The surface that this nanobody covered on its target, a mobile element protein from Gemmataceae, was mostly helical. It offered a patch of aromatic and leucine side chains, with acidic residues, arginines and a histidine nearby.

Target sequence: MAKLTFTDAEQQTLHTERFEHPHPRVQQRMEALWLISQGLVYSDAARLSGVSEATVDRYVALYRHGGLDGLRRLHWGKSSVSELVGHKDSLEESFRQNPPQTVAEARQRIQDETGITRGPTQVRAFLKRLSA

Starting nanobody: DVQLVESGGGSVQAGGSLRLSCAASGRTSGIRIVAWFRQAPGKEREFVVAIRKSTLVASYADSVKGRFTISVDNAKDTVYLQMNSLKPEDTAVYYCAAWGSYPGSRRATDYWGLGTQVTVSS

Predicted starting complex, target first:
């Protein structure tokens, strides 16, 4: 079976991000493909990465469909705060006109205005983004 | 930094055995995987075996399965490659590689030794 090939730039990204990317799932995807780039067959990459061969096949599919960005794509960093950013302009105007007194009030108003329900920590982080 | 020093290479008759060592020194706590590669004259470097240090899970190239065994001595920061039933096609320079991150950081590291010659005569 023919091995995947990677450009020098892609190999460098796999090498770096397998540890330096902040999300563990992206690190794992980068490591599996980096091992393949070093000449290991899929079964060896799976064993050394601690995942199944089916999992390695899925990671390869992510790369074939979206390149290195496909390996990075996941919901990490797209928390409830990220979902709220899509409503940023309307929430900013609402909160500027009538500032919430508490995180609980902010949560309720976000739910009322957008339909999104998030915990206090995530709402607090969103509020920090607005005041920054 | 990590330095890798291979030793144990030499000349042996077909059917013989050699034991290679890869001694790591320096800030070795970040090393996750140790691997052996080999390169014969005029050929591309090829994978031989790798081991994940935390689990001791090893994976061998098909050409060496059943003849080569990798092991780890964590107290000495040394990885061994026992090579039995050697064949002339095993003749190559054998390189040790260590992959991981700097201790206490996510900066990736990629260390290679200078290699040790193995010659198997028929």
């Amino acid at each position: 079976m023919a091995k995947l090939t990677f450009t020098d730039a892609e190999q460098q990204t796999l090498h770096t991000e397998r540890f330096e990317h902040p999300h563990p799932r992206v690190q794992q995807r980068m490591e599996a493909l980096w091992l393949i780039s070093q000449g290991l067959v899929y079964s060896d990459a799976a064993r050394l990465s601690g995942v199944s061969e089916a999992t390695v096949d899925r990671y390869v599919a992510l790369y074939r469909h979206g390149g290195l960005d496909g390996l990075r794509r996941l919901h990490w960093g797209k928390s409830s705060v990220s979902e709220l950013v899509g409503h940023k302009d309307s929430l900013e105007e609402s909160f500027r006109q009538n500032p919430p007194q508490t995180v609980a009030e902010a949560r309720q108003r976000i739910q009322d205005e957008t339909g999104i329900t998030r915990g206090p920590t995530q709402v607090r982080a969103f509020l920090k983004r607005l005041s920054a | 930094d990590v330095q890798l020093v291979e030793s144990g290479g030499g000349s042996v008759q077909a059917g013989g055995s050699l034991r290679l060592s890869c001694a790591a020194s320096g800030r070795t706590s970040g090393i996750r995987i140790v691997a052996w590669f080999r390169q014969a004259p005029g050929k591309e470097r090829e994978f031989v075996v790798a081991i994940r240090k935390s689990t001791l899970v090893a994976s061998y190239a098909d050409s060496v399965k059943g003849r080569f065994t990798i092991s780890v001595d964590n107290a000495k920061d040394t990885v061994y490659l026992q090579m039995n039933s050697l064949k002339p096609e095993d003749t190559a320079v054998y390189y040790c590689a260590a992959w991981g991150s700097y201790p206490g950081s996510r900066r990736a590291t990629d260390y290679w030794g200078l290699g040790t010659q193995v010659t198997v005569s028929s």

All structures and binding effects described here were computed, and none was measured. Numbering runs sequentially along each chain and follows no antibody scheme.

At the start, the binder's CDR2 lay against target E31, D44, R47 and L48. CDR3 covered target H15, F19, E20, W34, L35 and Q38, while CDR1 also reached F19 and the framework met target L40. Each variant was built from, and compared with, the best design so far, called the parent.

With R32->I + I33->L + G100->R + T109->S, the binder was predicted to grip the target worse. Binder R32 had rested on target F19, while the other three positions only grazed the surface. The variant could not be placed reliably, and no single swap could be blamed.

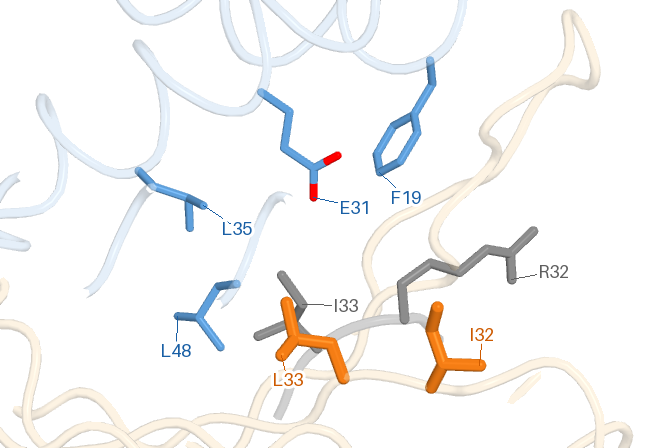
I33->L and R32->I near target F19, E31, L35 and L48, with old side chains gray, new ones orange and target residues blue. Each close-up shows one of several predicted models, with close polar atoms joined by dashes; the text follows the consensus of the predictions, so the two can differ.

For the R52->L variant, the predicted affinity declined. Binder R52 had formed a salt bridge with target E31 and a hydrogen bond to the backbone of target L48. Leucine can make neither, and the variant had no dependable binding mode, suggesting that these polar links helped anchor CDR2.

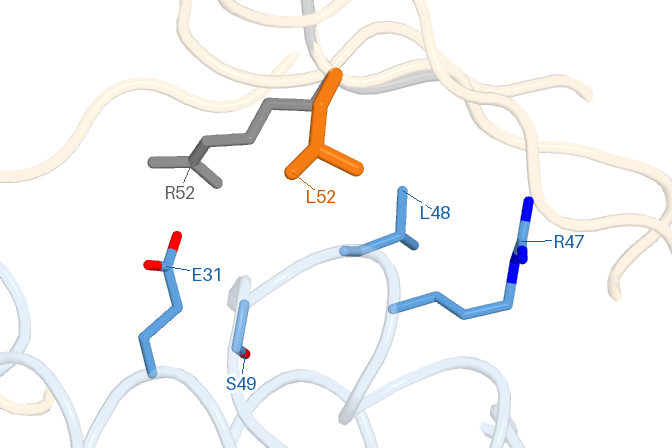
R52->L, laid onto the parent's pose, with target E31, R47, L48 and S49.

In the presence of I51->V + R52->V + V57->Q + W99->N, modelled binding appeared diminished. Besides removing the arginine, this set replaced binder W99, whose broad ring had lain against target W34, L35 and Q38. A small polar asparagine probably covered that patch poorly, but no trustworthy complex emerged to show it.

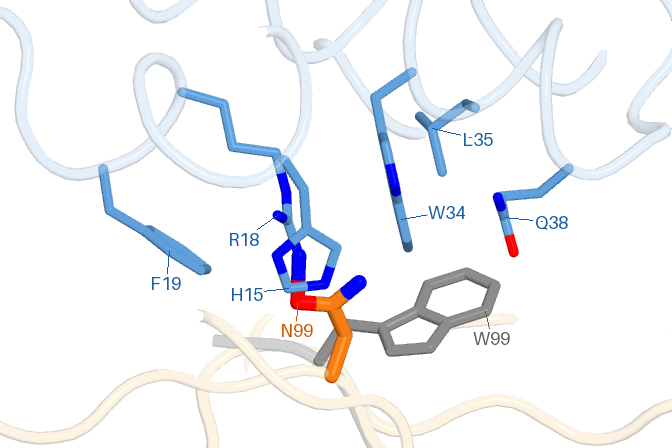
W99->N among target H15, R18, F19, W34, L35 and Q38.

In terms of predicted binding, A58->D + S101->N + T109->Y + D110->S was a large improvement, and it became the parent. Binder position 58 kept its backbone hydrogen bond to target R47, 101 stayed on target F19, and 109 still skimmed target H15 and R18. Binder 110 eased away from H15, and binder S59 lost its hydrogen bond to R47. These contacts did not explain the gain, although an aspartate near the positive R47 may have helped electrostatically.

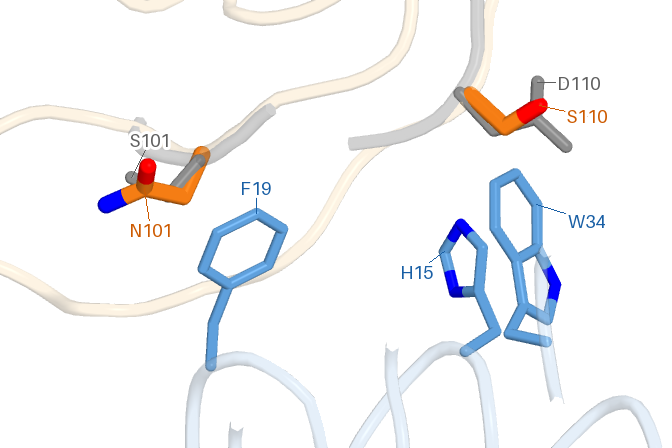
D110->S and S101->N beside target H15, F19 and W34.

The R52->G + V57->N + S59->Y + N101->R variant was predicted to associate far less readily than the parent. Its placement was uncertain. In the parent, the binder's small S59 hydrogen-bonded to target D44 and fitted against target R47 and L48. Tyrosine may have crowded that spot, compounding the loss of the binder's R52 salt bridge.

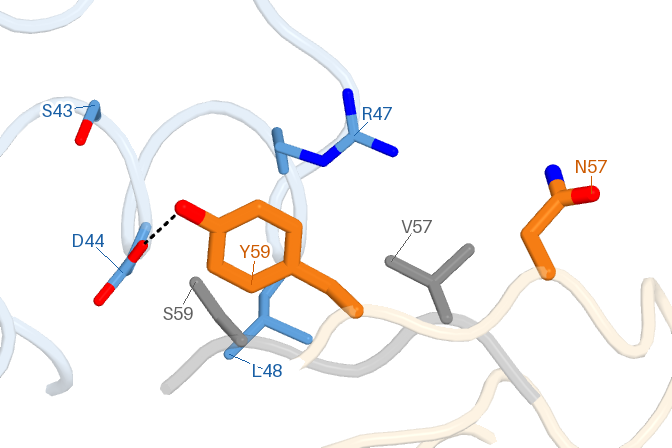
S59->Y and V57->N near target S43, D44, R47 and L48.

With R106->K introduced, the computed affinity rose, and the swap was carried forward. Both side chains lay against target F19 and E20, so the contacts offered no clear reason. Lysine preserved a positive charge near the glutamate, and its slimmer tip perhaps fitted more easily.

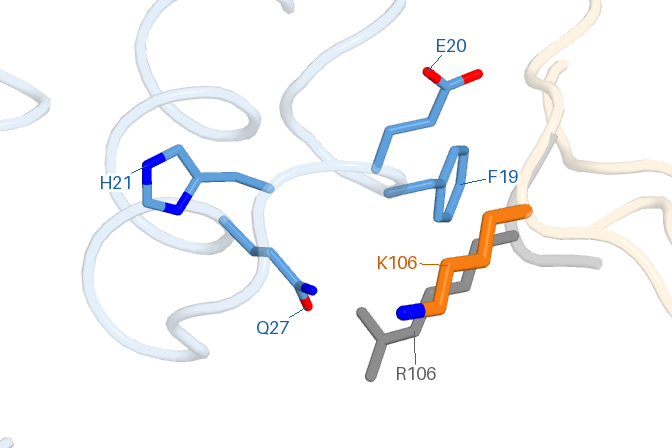
R106->K with target F19, E20, H21 and Q27.

With S110->N, the binder was expected to grip far worse. In the current parent, binder S110 made a hydrogen bond to target H15. Asparagine pressed against target H15 and W34 but lacked that bond. A small, well-placed hydroxyl apparently counted for more than added contact.

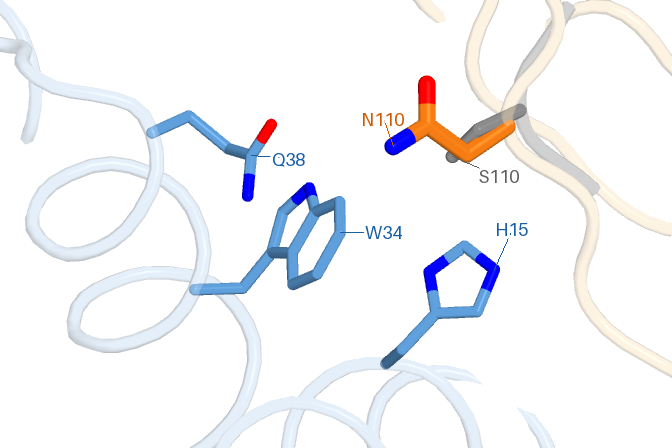
S110->N beside target H15, W34 and Q38.

For the R52->I + R107->E + Y109->I + S110->G variant, modelled affinity declined sharply. The swaps removed the side chains that had bonded to target E31 and H15, and put a negative charge at a position bordering target E20. Any of these could have hurt, and no convincing bound arrangement was found.

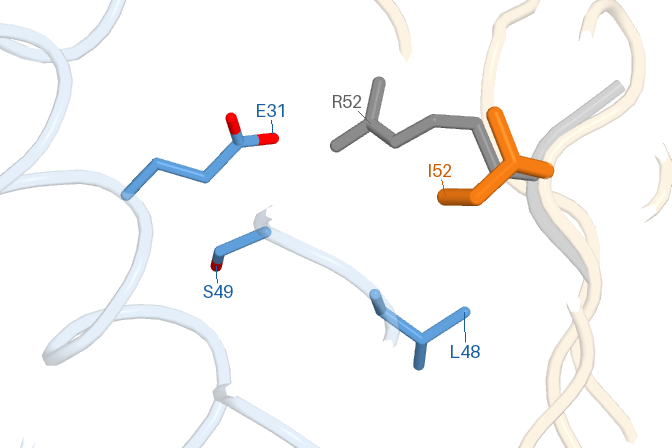
R52->I, overlaid on the parent's pose, with target E31, L48 and S49.

In the presence of R32->I + W99->F + K106->R + Y109->F, predicted binding appeared greatly diminished. Binder I32 still met target F19, but F99 retained only target W34, giving up L35 and Q38. Binder 106 no longer leaned on F19, and binder A50 came off target L48. Phenylalanine seemed too small to span the tryptophan's patch, though the set also undid the favorable lysine swap.

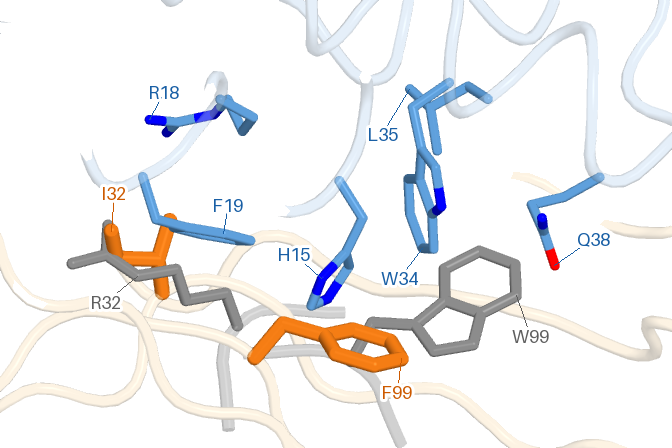
W99->F and R32->I among target H15, R18, F19, W34, L35 and Q38.

In terms of computed binding, R52->F + D58->Y + R107->E + A108->I was a long step backward from the parent. Binder A108 had been tucked against target H15 and F19, where a branched isoleucine might not fit. With the salt bridge to target E31 also removed and the variant's position unresolved, the causes could not be separated.

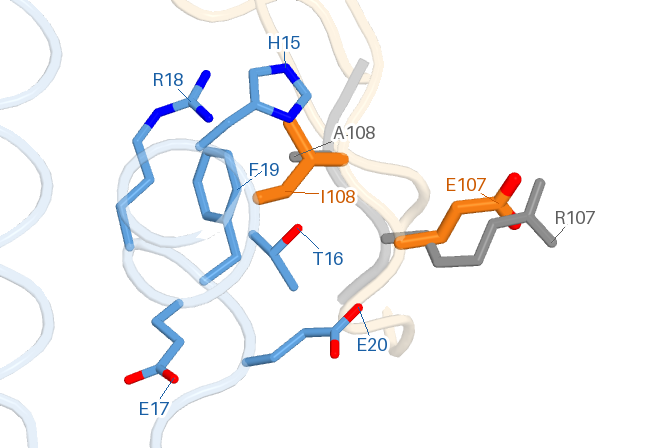
A108->I and R107->E, laid onto the parent's pose, with target H15, T16, E17, R18, F19 and E20.

The N101->S variant was predicted to associate less readily than the parent. This reversion isolated one of the earlier swaps. Serine still touched target F19, but binder K106 lost its packing against target E20, so asparagine may have helped hold CDR3 in a useful shape.

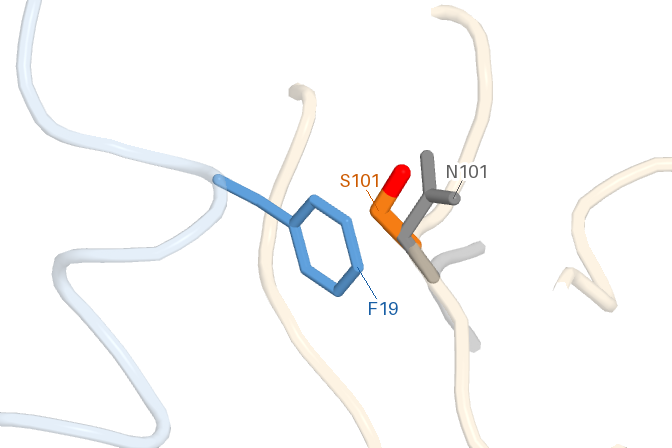
N101->S next to target F19.

With A108->N introduced, the predicted affinity fell steeply. Replacing the methyl group that sat against target H15 and F19 was enough to leave the binder without a credible docking position. That site probably had little room for a larger, polar side chain.

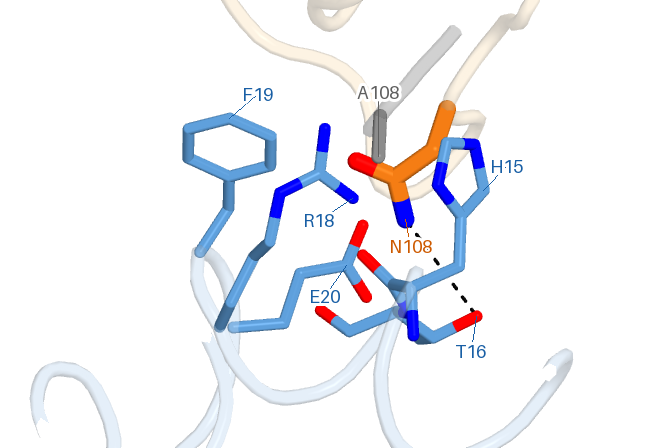
A108->N near target H15, T16, R18, F19 and E20.

With D58->W, the modelled grip on the target was far worse. Tryptophan kept the backbone hydrogen bond to target R47 and even added packing against it, so lost contacts were not the explanation. Removing a negative charge near that arginine, or leaving a large ring partly exposed, may have been the cost.

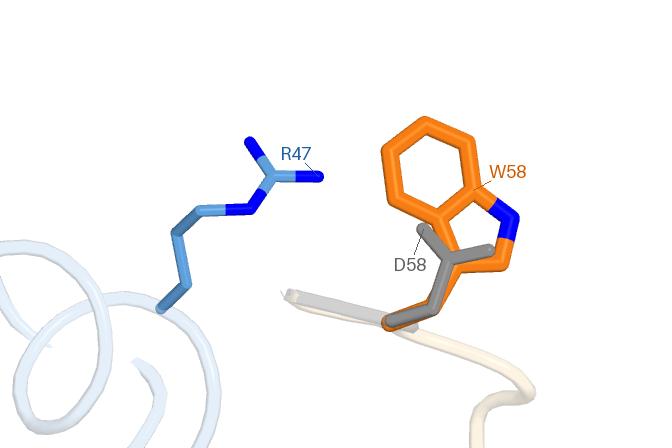
D58->W beside target R47.

For the R107->G variant, computed affinity dropped markedly. Binder R107 had only brushed target E20. Glycine gained a backbone hydrogen bond to it, while binder K106 slipped off target F19. The arginine may have supplied longer-range attraction, or glycine may have made the loop too flexible.

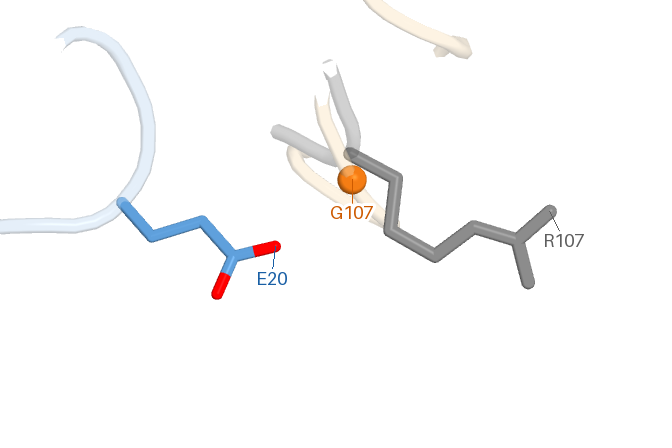
R107->G next to target E20.

In the presence of V57->T + W99->F + K106->R + Y109->V, predicted binding appeared much weaker. Binder V57 had rested against target R47, but the new contacts could not be assigned with confidence. The same swaps at binder 99 and 106 had appeared together in an earlier setback, which cast suspicion on the pair without dividing the blame.

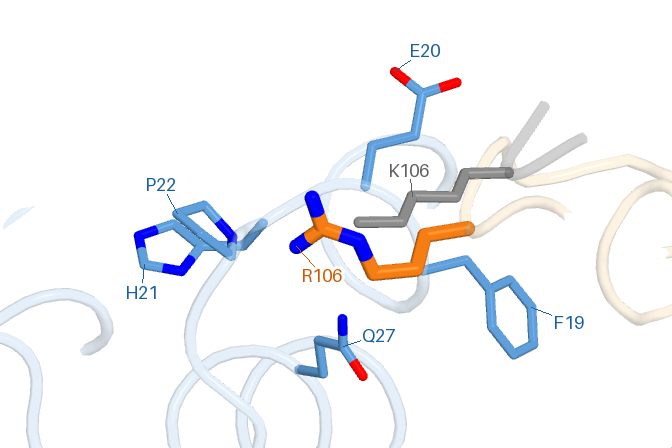
K106->R with target F19, E20, H21, P22 and Q27.

In terms of modelled binding, R32->K + R52->F + S59->N + G100->E was a large step backward. The set replaced the CDR2 side chains bonded to target E31 and D44, and added bulk and charge where binder G100 had skirted target R18 and F19. No reliable structure showed which mattered most.

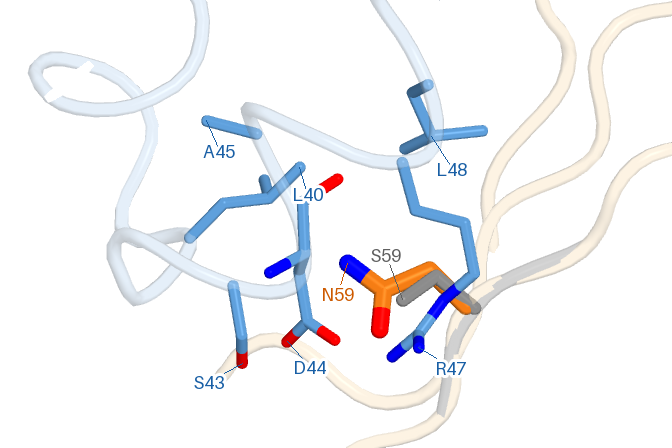
S59->N, overlaid on the parent's pose, with target L40, S43, D44, A45, R47 and L48.

The R32->A + R52->S + G100->V + R107->N variant was expected to associate far less readily than the parent. It stripped away the binder arginines facing target F19, E31 and E20, and found no well-defined seat. Losing positive charge opposite the glutamates was a plausible cause.

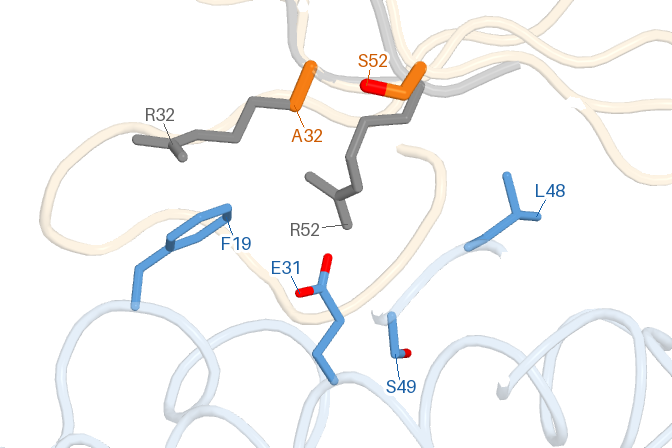
R52->S and R32->A, laid onto the parent's pose, with target F19, E31, L48 and S49.

The best design overall carried A58->D + S101->N + R106->K + T109->Y + D110->S. It was predicted to bind far better than the start, and its interface was modelled with confidence.

Final nanobody: DVQLVESGGGSVQAGGSLRLSCAASGRTSGIRIVAWFRQAPGKEREFVVAIRKSTLVDSYADSVKGRFTISVDNAKDTVYLQMNSLKPEDTAVYYCAAWGNYPGSKRAYSYWGLGTQVTVSS

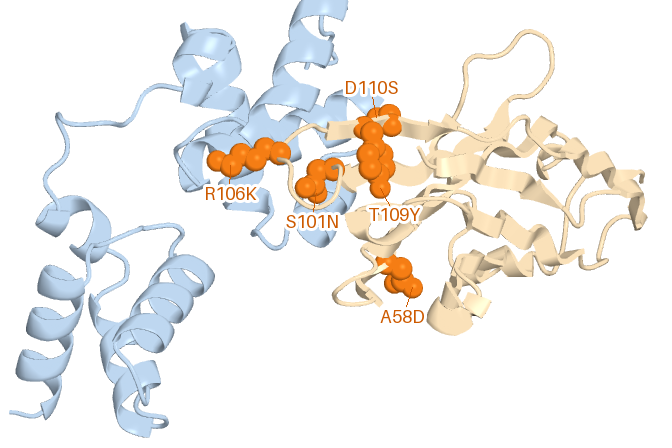
The whole final complex, with the target pale blue, the binder pale orange and side chains that differ from the start as orange spheres.

Taken together, the predictions favored a binder that covered the target's hydrophobic patch and made polar bonds around it. In CDR2, that meant arginine at 52 for target E31 and the L48 backbone, and aspartate over tryptophan at 58 beside target R47. In CDR3, it meant asparagine at 101 and lysine at 106 against target F19, arginine at 107 near target E20, and the small A108 and S110 against target H15. Binder W99 across target W34, L35 and Q38, S59 at target D44, and R32 on target F19 also looked worth keeping, though none was changed alone.

The predictions disfavored every variant that replaced binder R52, as well as larger side chains at binder 108 or 110 and glycine at 107. Extra contact did not improve predicted binding when it came at the price of a well-placed charge or hydrogen bond.